# Nanobody edits against a HicA family toxin

The nanobody covers part of a β-sheet, a neighbouring helix and the C-terminal tail of a type II toxin-antitoxin system HicA family toxin from Bacteroidota. All structures and outcomes here are computed, and none has been tested experimentally.

Target: MAVLDPKKAISNLLQKGFIKESSHHHYYEFWHDNKLVARTYSSHNGQELNDFLIASMAKQCGMPKKFFIEFAKCTKSKEDFINLLKEKGDI

Starting nanobody: QVQLVESGGGLVQAGGSLRLSCAASGRTDRIFAVGWFRQAQGKEREFVATIKWVSGRTYYTNSVKGRFTISRDDATNTVYLQMNSLKPEDTAIYYCAAVKFALIEDELRASEAGYWGQGTQVTVSS

The two are predicted to dock like this:
Amino acid sequence: MAVLDPKKAISNLLQKGFIKESSHHHYYEFWHDNKLVARTYSSHNGQELNDFLIASMAKQCGMPKKFFIEFAKCTKSKEDFINLLKEKGDI
Amino acid sequence: QVQLVESGGGLVQAGGSLRLSCAASGRTDRIFAVGWFRQAQGKEREFVATIKWVSGRTYYTNSVKGRFTISRDDATNTVYLQMNSLKPEDTAIYYCAAVKFALIEDELRASEAGYWGQGTQVTVSS
Repeated sequence: MAVLDPKKAISNLLQKGFIKESSHHHYYEFWHDNKLVARTYSSHNGQELNDFLIASMAKQCGMPKKFFIEFAKCTKSKEDFINLLKEKGDI
Repeated sequence: QVQLVESGGGLVQAGGSLRLSCAASGRTDRIFAVGWFRQAQGKEREFVATIKWVSGRTYYTNSVKGRFTISRDDATNTVYLQMNSLKPEDTAIYYCAAVKFALIEDELRASEAGYWGQGTQVTVSS
């Protein structure tokens, strides 16, 4: 079972180009070529990211769970994610 | 946040055509895909077709390939389902659905829909 520190995981998403949605406190968005291509919800203020929450966030981002964990731990790059989106036909 | 309104349903003879419309309003810049589902009497709602919002990539259930075409008009935020060569087994209530998160796979599952329209009846007579 995987567990992630929520503050570190969110910080890593932001460093890779996710942005916090200005009108909704807990949504994080990934934009590519001025188009919204991924979005996830996380309440980073109260809860350890357990295996269930990790799976939920990965699904919301359109990522396999393992990919999301590697992305949140910075062993997958922003470019890796863009390539995933292209392979899936999202962009 | 997003409202979906279907139109274009009706009664048509087998072999005929109908075009369904799904007009999206509200926070449409937060839609990742739109799909059509249908529910025949006594059956579970089943997937028909999906169009991805950014790329325009389409995907169809096998029973409608070559007969149905999903498309989008960006200017009006309206998604269409052109249904040709209709068969009596296409008779169903057709629902438009939108997803508020990226899809992992090409097929939209009903559990992934964040928004639903009220449906429009399509009846194909023999």

Numbering is sequential along each chain, with no antibody scheme. Edited residues belong to the nanobody, and their contact partners to the target. Each mutant is built on the running best and compared with it.

## 1. Ser55Tyr and Ala102His

Ser55 (CDR2) hydrogen-bonds to the target's Gly89 backbone and rests against Asp90 and Ile91. Ala102 (CDR3) pairs backbone to backbone with target Gln60. Once both edits are introduced, the nanobody becomes a weaker predicted binder. No reliable pose emerges, and either ring may be too bulky.

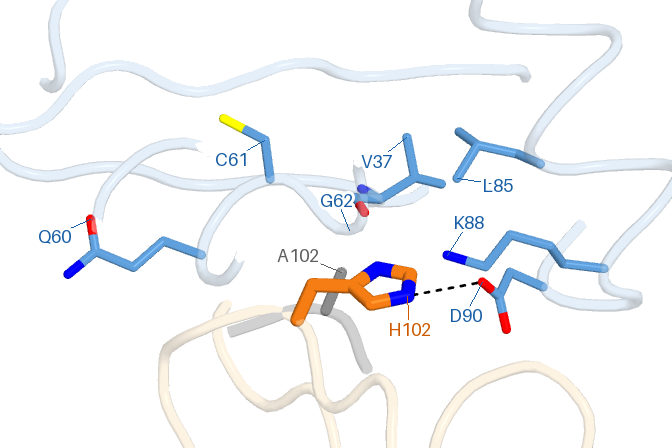
Ala102His near target Gln60, Cys61 and Gly62, with the old side chain gray, the new one orange and target residues blue. Throughout, dashed lines are the polar contacts of just the one model drawn; the discussion ignores those that don't recur across predictions.

## 2. Phe101Leu and Ile104Tyr

In CDR3, Phe101 lies against target Tyr27, Arg39, Thr40 and Gln60, and Ile104 against Lys59 and Gly62. Predicted affinity: much worse. The binder's placement becomes uncertain, perhaps through losing one ring or crowding in another.

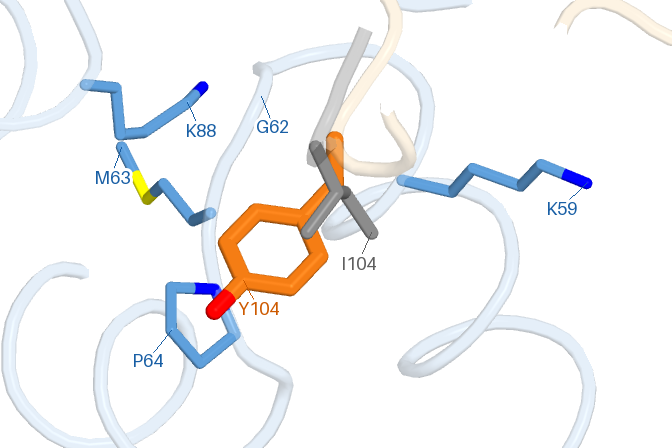
Ile104Tyr near target Lys59, Gly62 and Met63.

## 3. Phe101Ile and Glu112Gly

Phe101 is replaced again, along with CDR3's Glu112, which touches target Lys59. The modelled interface is far poorer than the running best's. It has no dependable pose. Both failed replacements of Phe101 are aliphatic, suggesting a need for a ring, though neither is tested alone.

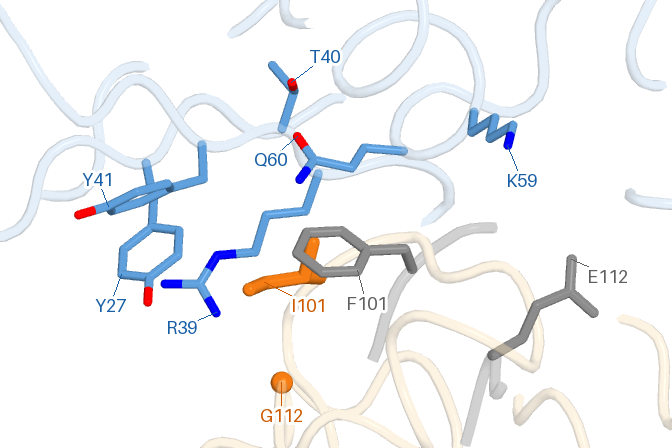
Phe101Ile and Glu112Gly with target Tyr27, Arg39, Lys59 and Gln60.

## 4. Val99Ser and Phe101Tyr

Val99 (CDR3) has no lasting target contact, while Phe101 lies on the patch around target Arg39. With these edits, the nanobody is predicted to bind more tightly and becomes the running best.

Ser99 also makes no lasting contact. Tyr101 keeps Arg39 and Gln60, and binder Arg27 loses its salt bridge to target Glu21. A hydroxyl may suit this polar patch, but the contacts do not explain the gain.

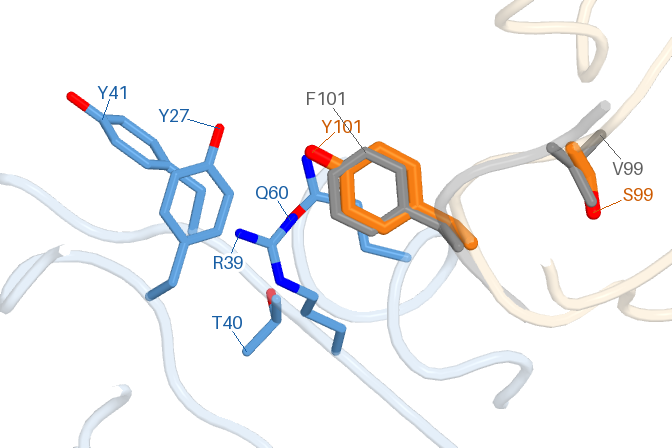
Val99Ser and Phe101Tyr with target Tyr27, Arg39 and Gln60.

## 5. Ser111Arg

Ser111 (CDR3) only grazes target Lys59. Expected affinity: about unchanged, so serine stays. Arginine brings a like charge near Lys59, perhaps tolerated because both flexible chains can turn toward solvent.

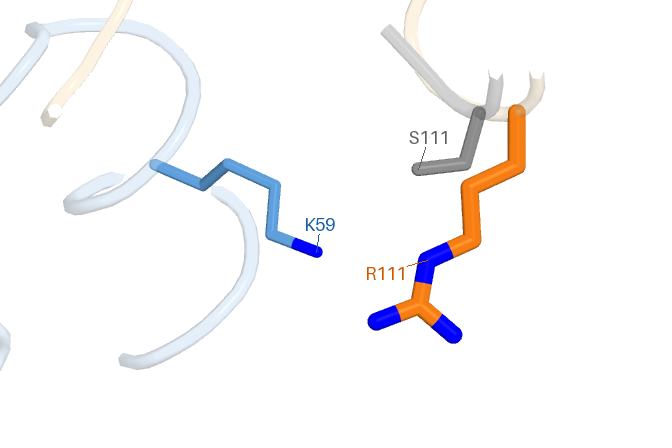
Ser111Arg beside target Lys59.

## 6. Phe32Ser and Ala102Met

Phe32 (CDR1) covers the target strand from Leu36 to Arg39. Ala102 lightly brushes Val37, Lys59 to Gly62, and Asp90. The predicted interface falls far below the running best's. No convincing pose remains: serine probably gives up hydrophobic packing, and methionine may not fit.

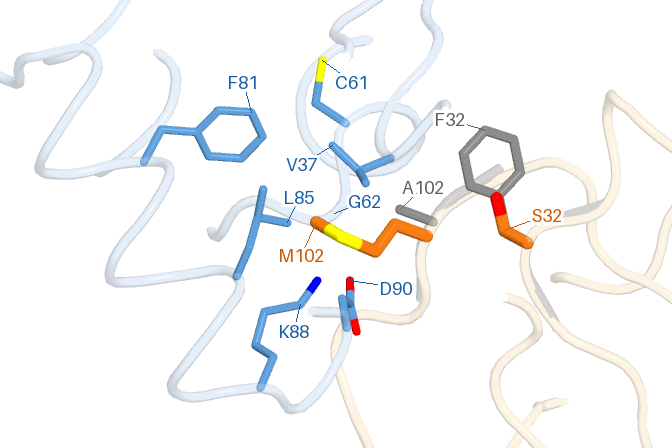
Ala102Met and Phe32Ser laid onto the earlier pose, with target Val37, Cys61 and Gly62.

## 7. Leu103Phe and Ile104Asn

In CDR3, Leu103's backbone hydrogen-bonds to target Lys88, and Ile104 touches Lys59 and Gly62. Once the pair is introduced, predicted binding tightens, and both edits carry forward.

Phe103 keeps the backbone bond, and Asn104 adds one to the target's Met63 backbone. Binder Glu112 gains a salt bridge to Lys59, while binder Lys52 loses its bond to the Lys88 backbone. Asparagine plausibly suits exposed backbone, though the credit cannot be divided.

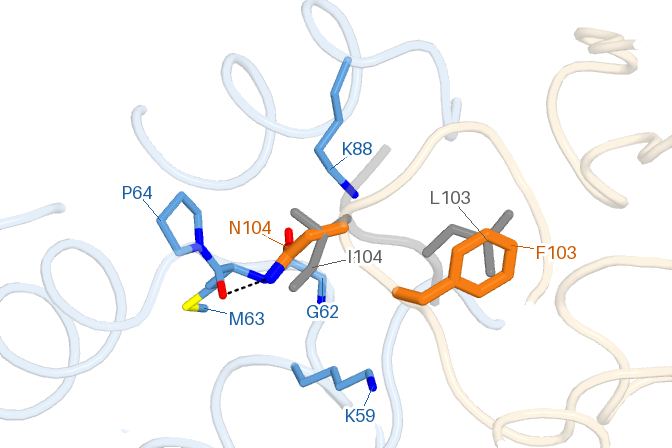
Leu103Phe and Ile104Asn with target Gly62, Met63 and Lys88.

## 8. Ser55Ala and Tyr101Phe

Ser55 bonds to the target's Gly89 backbone, and Tyr101 here touches Tyr27, Arg39 and Gln60. Computed affinity: worse. Both new residues keep their packing, but the Gly89 bond goes, as does binder Phe103's bond to Lys88. Either missing hydroxyl could be responsible.

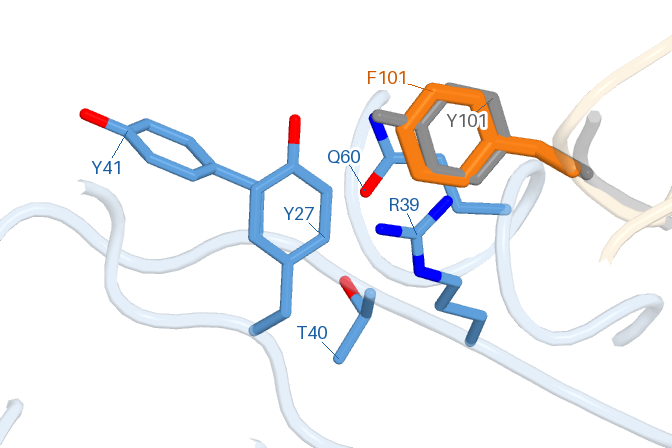
Tyr101Phe with target Tyr27, Arg39 and Gln60.

## 9. Ser55Arg

Ser55, tucked against the target's tail from Gly89 to Ile91, now changes alone. The interface is predicted to be much worse than the running best's. Arginine bonds to the Ile91 backbone instead of Gly89's. Binder Arg57 gains a salt bridge to Asp90, but binder Phe103 loses Lys88. The site seems to favor a small hydrogen-bonding side chain.

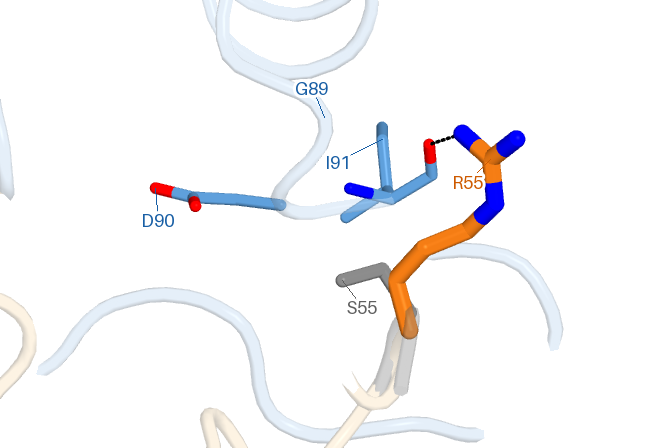
Ser55Arg with target Gly89, Asp90 and Ile91.

## 10. Phe103Glu

Phe103 holds target Lys88 through its backbone. With glutamate here, the nanobody becomes a far weaker predicted binder. Its pose is unresolved. Glutamate could make the same backbone bond, so the hydrophobic side chain may instead be supporting CDR3's shape.

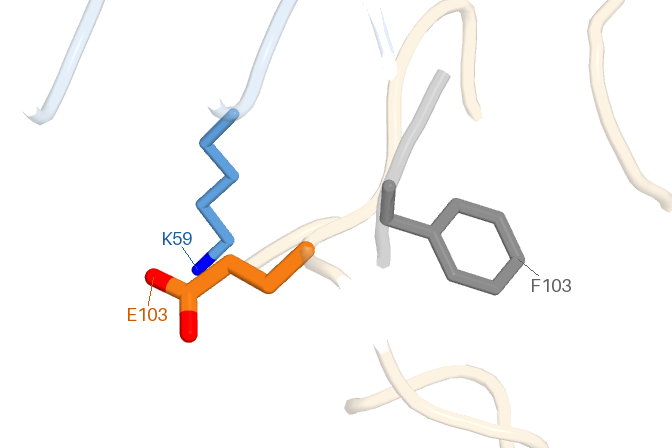
Phe103Glu laid onto the earlier pose, near target Lys59.

## 11. Arg30Phe

Arg30 (CDR1) forms salt bridges with target Glu21 and Glu29, despite nearby Arg39. Modelled affinity: sharply reduced. Phenylalanine settles against Leu36 and Arg39, but that packing apparently cannot replace the charge pairing.

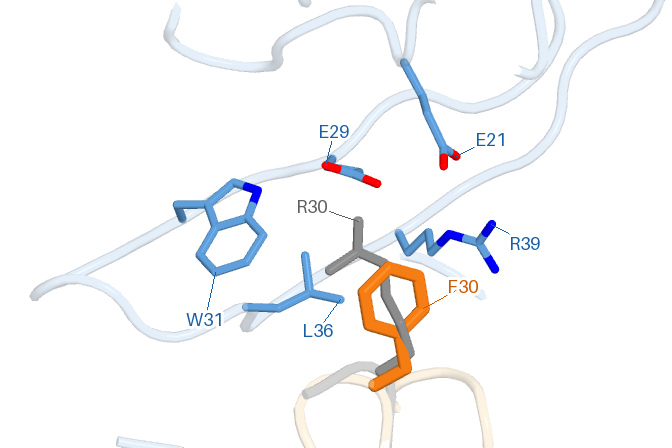
Arg30Phe with target Glu21, Glu29, Leu36 and Arg39.

## 12. Asp29Tyr and Arg57Tyr

Asp29 (CDR1) skims target Trp31 and Leu36, and Arg57 (CDR2) rests on Gly89. The computed interface is far worse than the running best's. Neither tyrosine makes more than glancing contact. Binder Arg30 loses its bridge to Glu29, and binder Val54 loses Ile91, suggesting that both loops are disturbed.

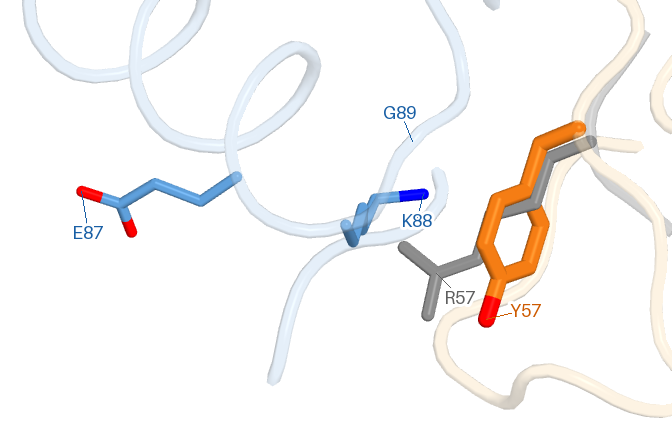
Arg57Tyr with target Glu87, Lys88 and Gly89.

## 13. Tyr101Ile and Ala102Tyr

Tyr101 lies against target Tyr27, Arg39 and Gln60, and Ala102 pairs with the Gln60 backbone. Once both are replaced, predicted binding is much weaker. No trustworthy pose is found, consistent with needing a ring at 101, a small residue at 102, or both.

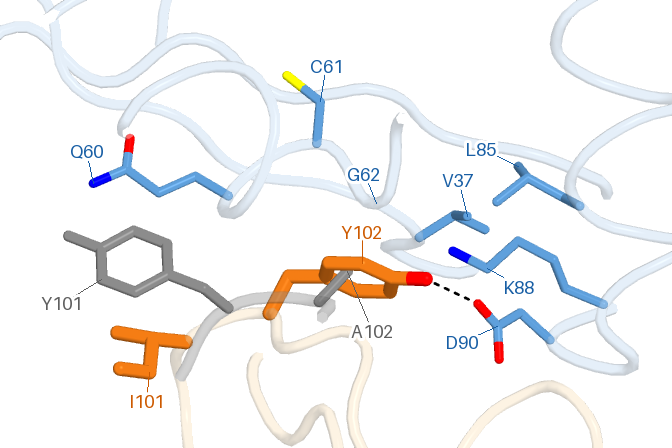
Tyr101Ile and Ala102Tyr with target Val37, Gln60 and Gly62.

## 14. Glu112Asp

Glu112 leans on target Lys59 and forms a salt bridge with it. Predicted affinity: improved, making this mutant the running best. Aspartate keeps the bridge without the packing. Its shorter chain may hold the charge in place with less flexibility to lose.

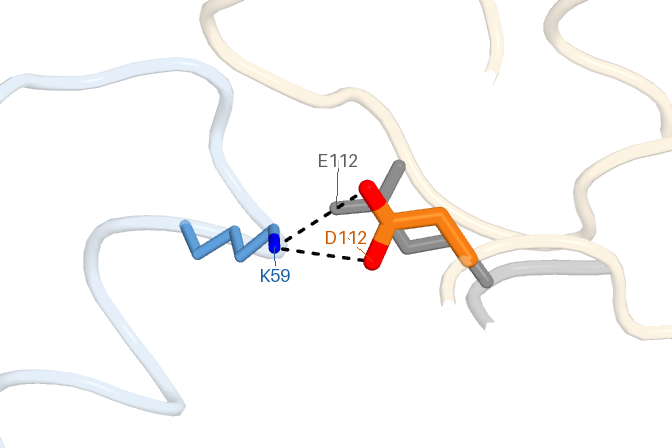
Glu112Asp beside target Lys59.

## 15. Val54Pro and Phe103Lys

Val54 (CDR2) contacts target Lys35 and Ile91, while Phe103's backbone bonds to Lys88. The predicted interface is much poorer than the running best's. The binder finds no clear placement. Proline may distort CDR2, and lysine again puts a charge at 103.

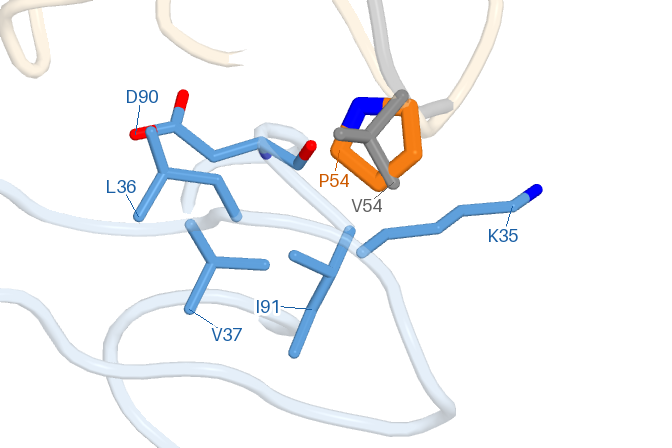
Val54Pro laid onto the earlier pose, with target Lys35 and Ile91.

## 16. Lys52Asp and Arg57Asn

In CDR2, Lys52 forms a salt bridge with target Asp90, while Arg57 bonds to the Lys88 backbone and touches Gly89. With both edits, the nanobody is expected to bind far more weakly. There is no credible pose. Aspartate probably repels Asp90, and asparagine may not reach the tail.

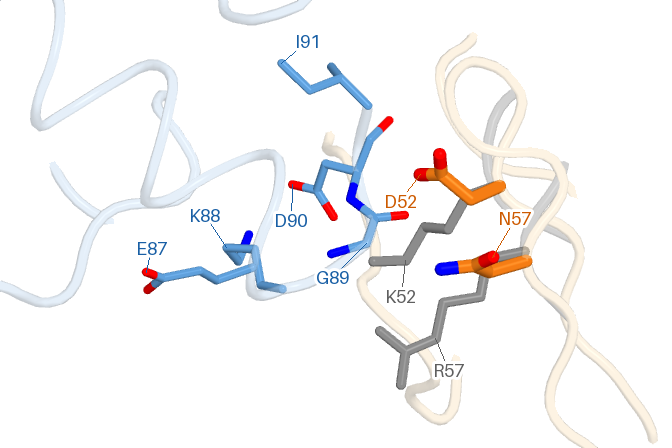
Lys52Asp and Arg57Asn laid onto the earlier pose, with target Lys88, Gly89 and Asp90.

## 17. Asn104Ser and Asp112Glu

Asn104 bonds to the target's Met63 backbone, and Asp112 pairs with Lys59. Computed affinity: much worse. Serine bonds to the Gly62 backbone and Lys88 instead, while binder Phe103 loses Lys88. Glutamate keeps the salt bridge but undoes an earlier gain, so both edits may contribute.

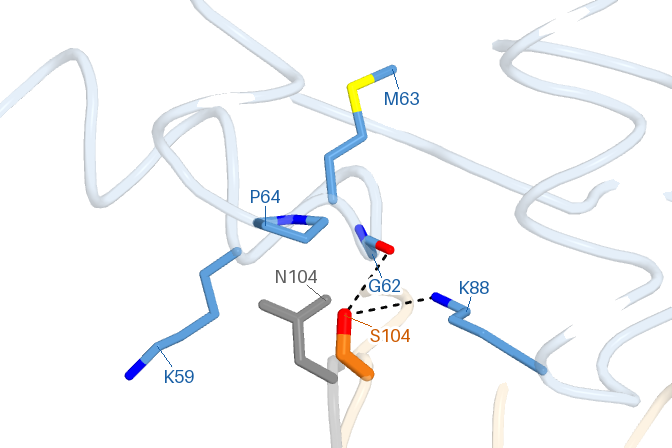
Asn104Ser with target Gly62, Met63 and Lys88.

## The best design

Mutant 14 is the best overall, carrying Val99Ser, Phe101Tyr, Leu103Phe, Ile104Asn and Glu112Asp. It is predicted to bind far better than the start, with a confidently modelled interface.

Final nanobody: QVQLVESGGGLVQAGGSLRLSCAASGRTDRIFAVGWFRQAQGKEREFVATIKWVSGRTYYTNSVKGRFTISRDDATNTVYLQMNSLKPEDTAIYYCAASKYAFNEDELRASDAGYWGQGTQVTVSS

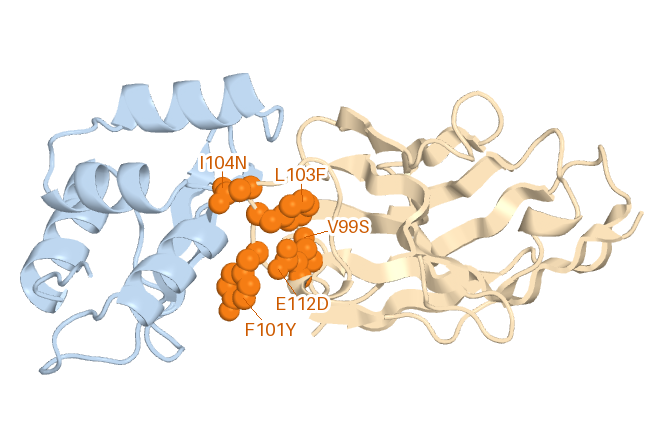
The final complex, with the target pale blue, the binder pale orange and side chains that differ from the start as orange spheres.

## What this target wants

In CDR1, the predictions favor Arg30 facing the target's Glu21 and Glu29, and the ring of Phe32 over its strand. In CDR2, they favor positive Lys52 opposite target Asp90, hydrophobic Val54 against Ile91, and small Ser55 and long Arg57 bonding to the tail's backbone.

In CDR3, they favor an aromatic residue at 101, apparently tyrosine, against target Arg39 and Gln60. It is followed by small Ala102, hydrophobic Phe103 and Asn104 bonding to the target's Met63 backbone. Short, acidic Asp112 pairs with target Lys59.

The predictions disfavor bulk at 55 or 102, aliphatic residues at 101, charge at 103, and removing the positive residues at 30, 52 and 57. The evidence is firmest at 30, 55, 103 and 112, where edits are tested alone; the other preferences rest on paired edits.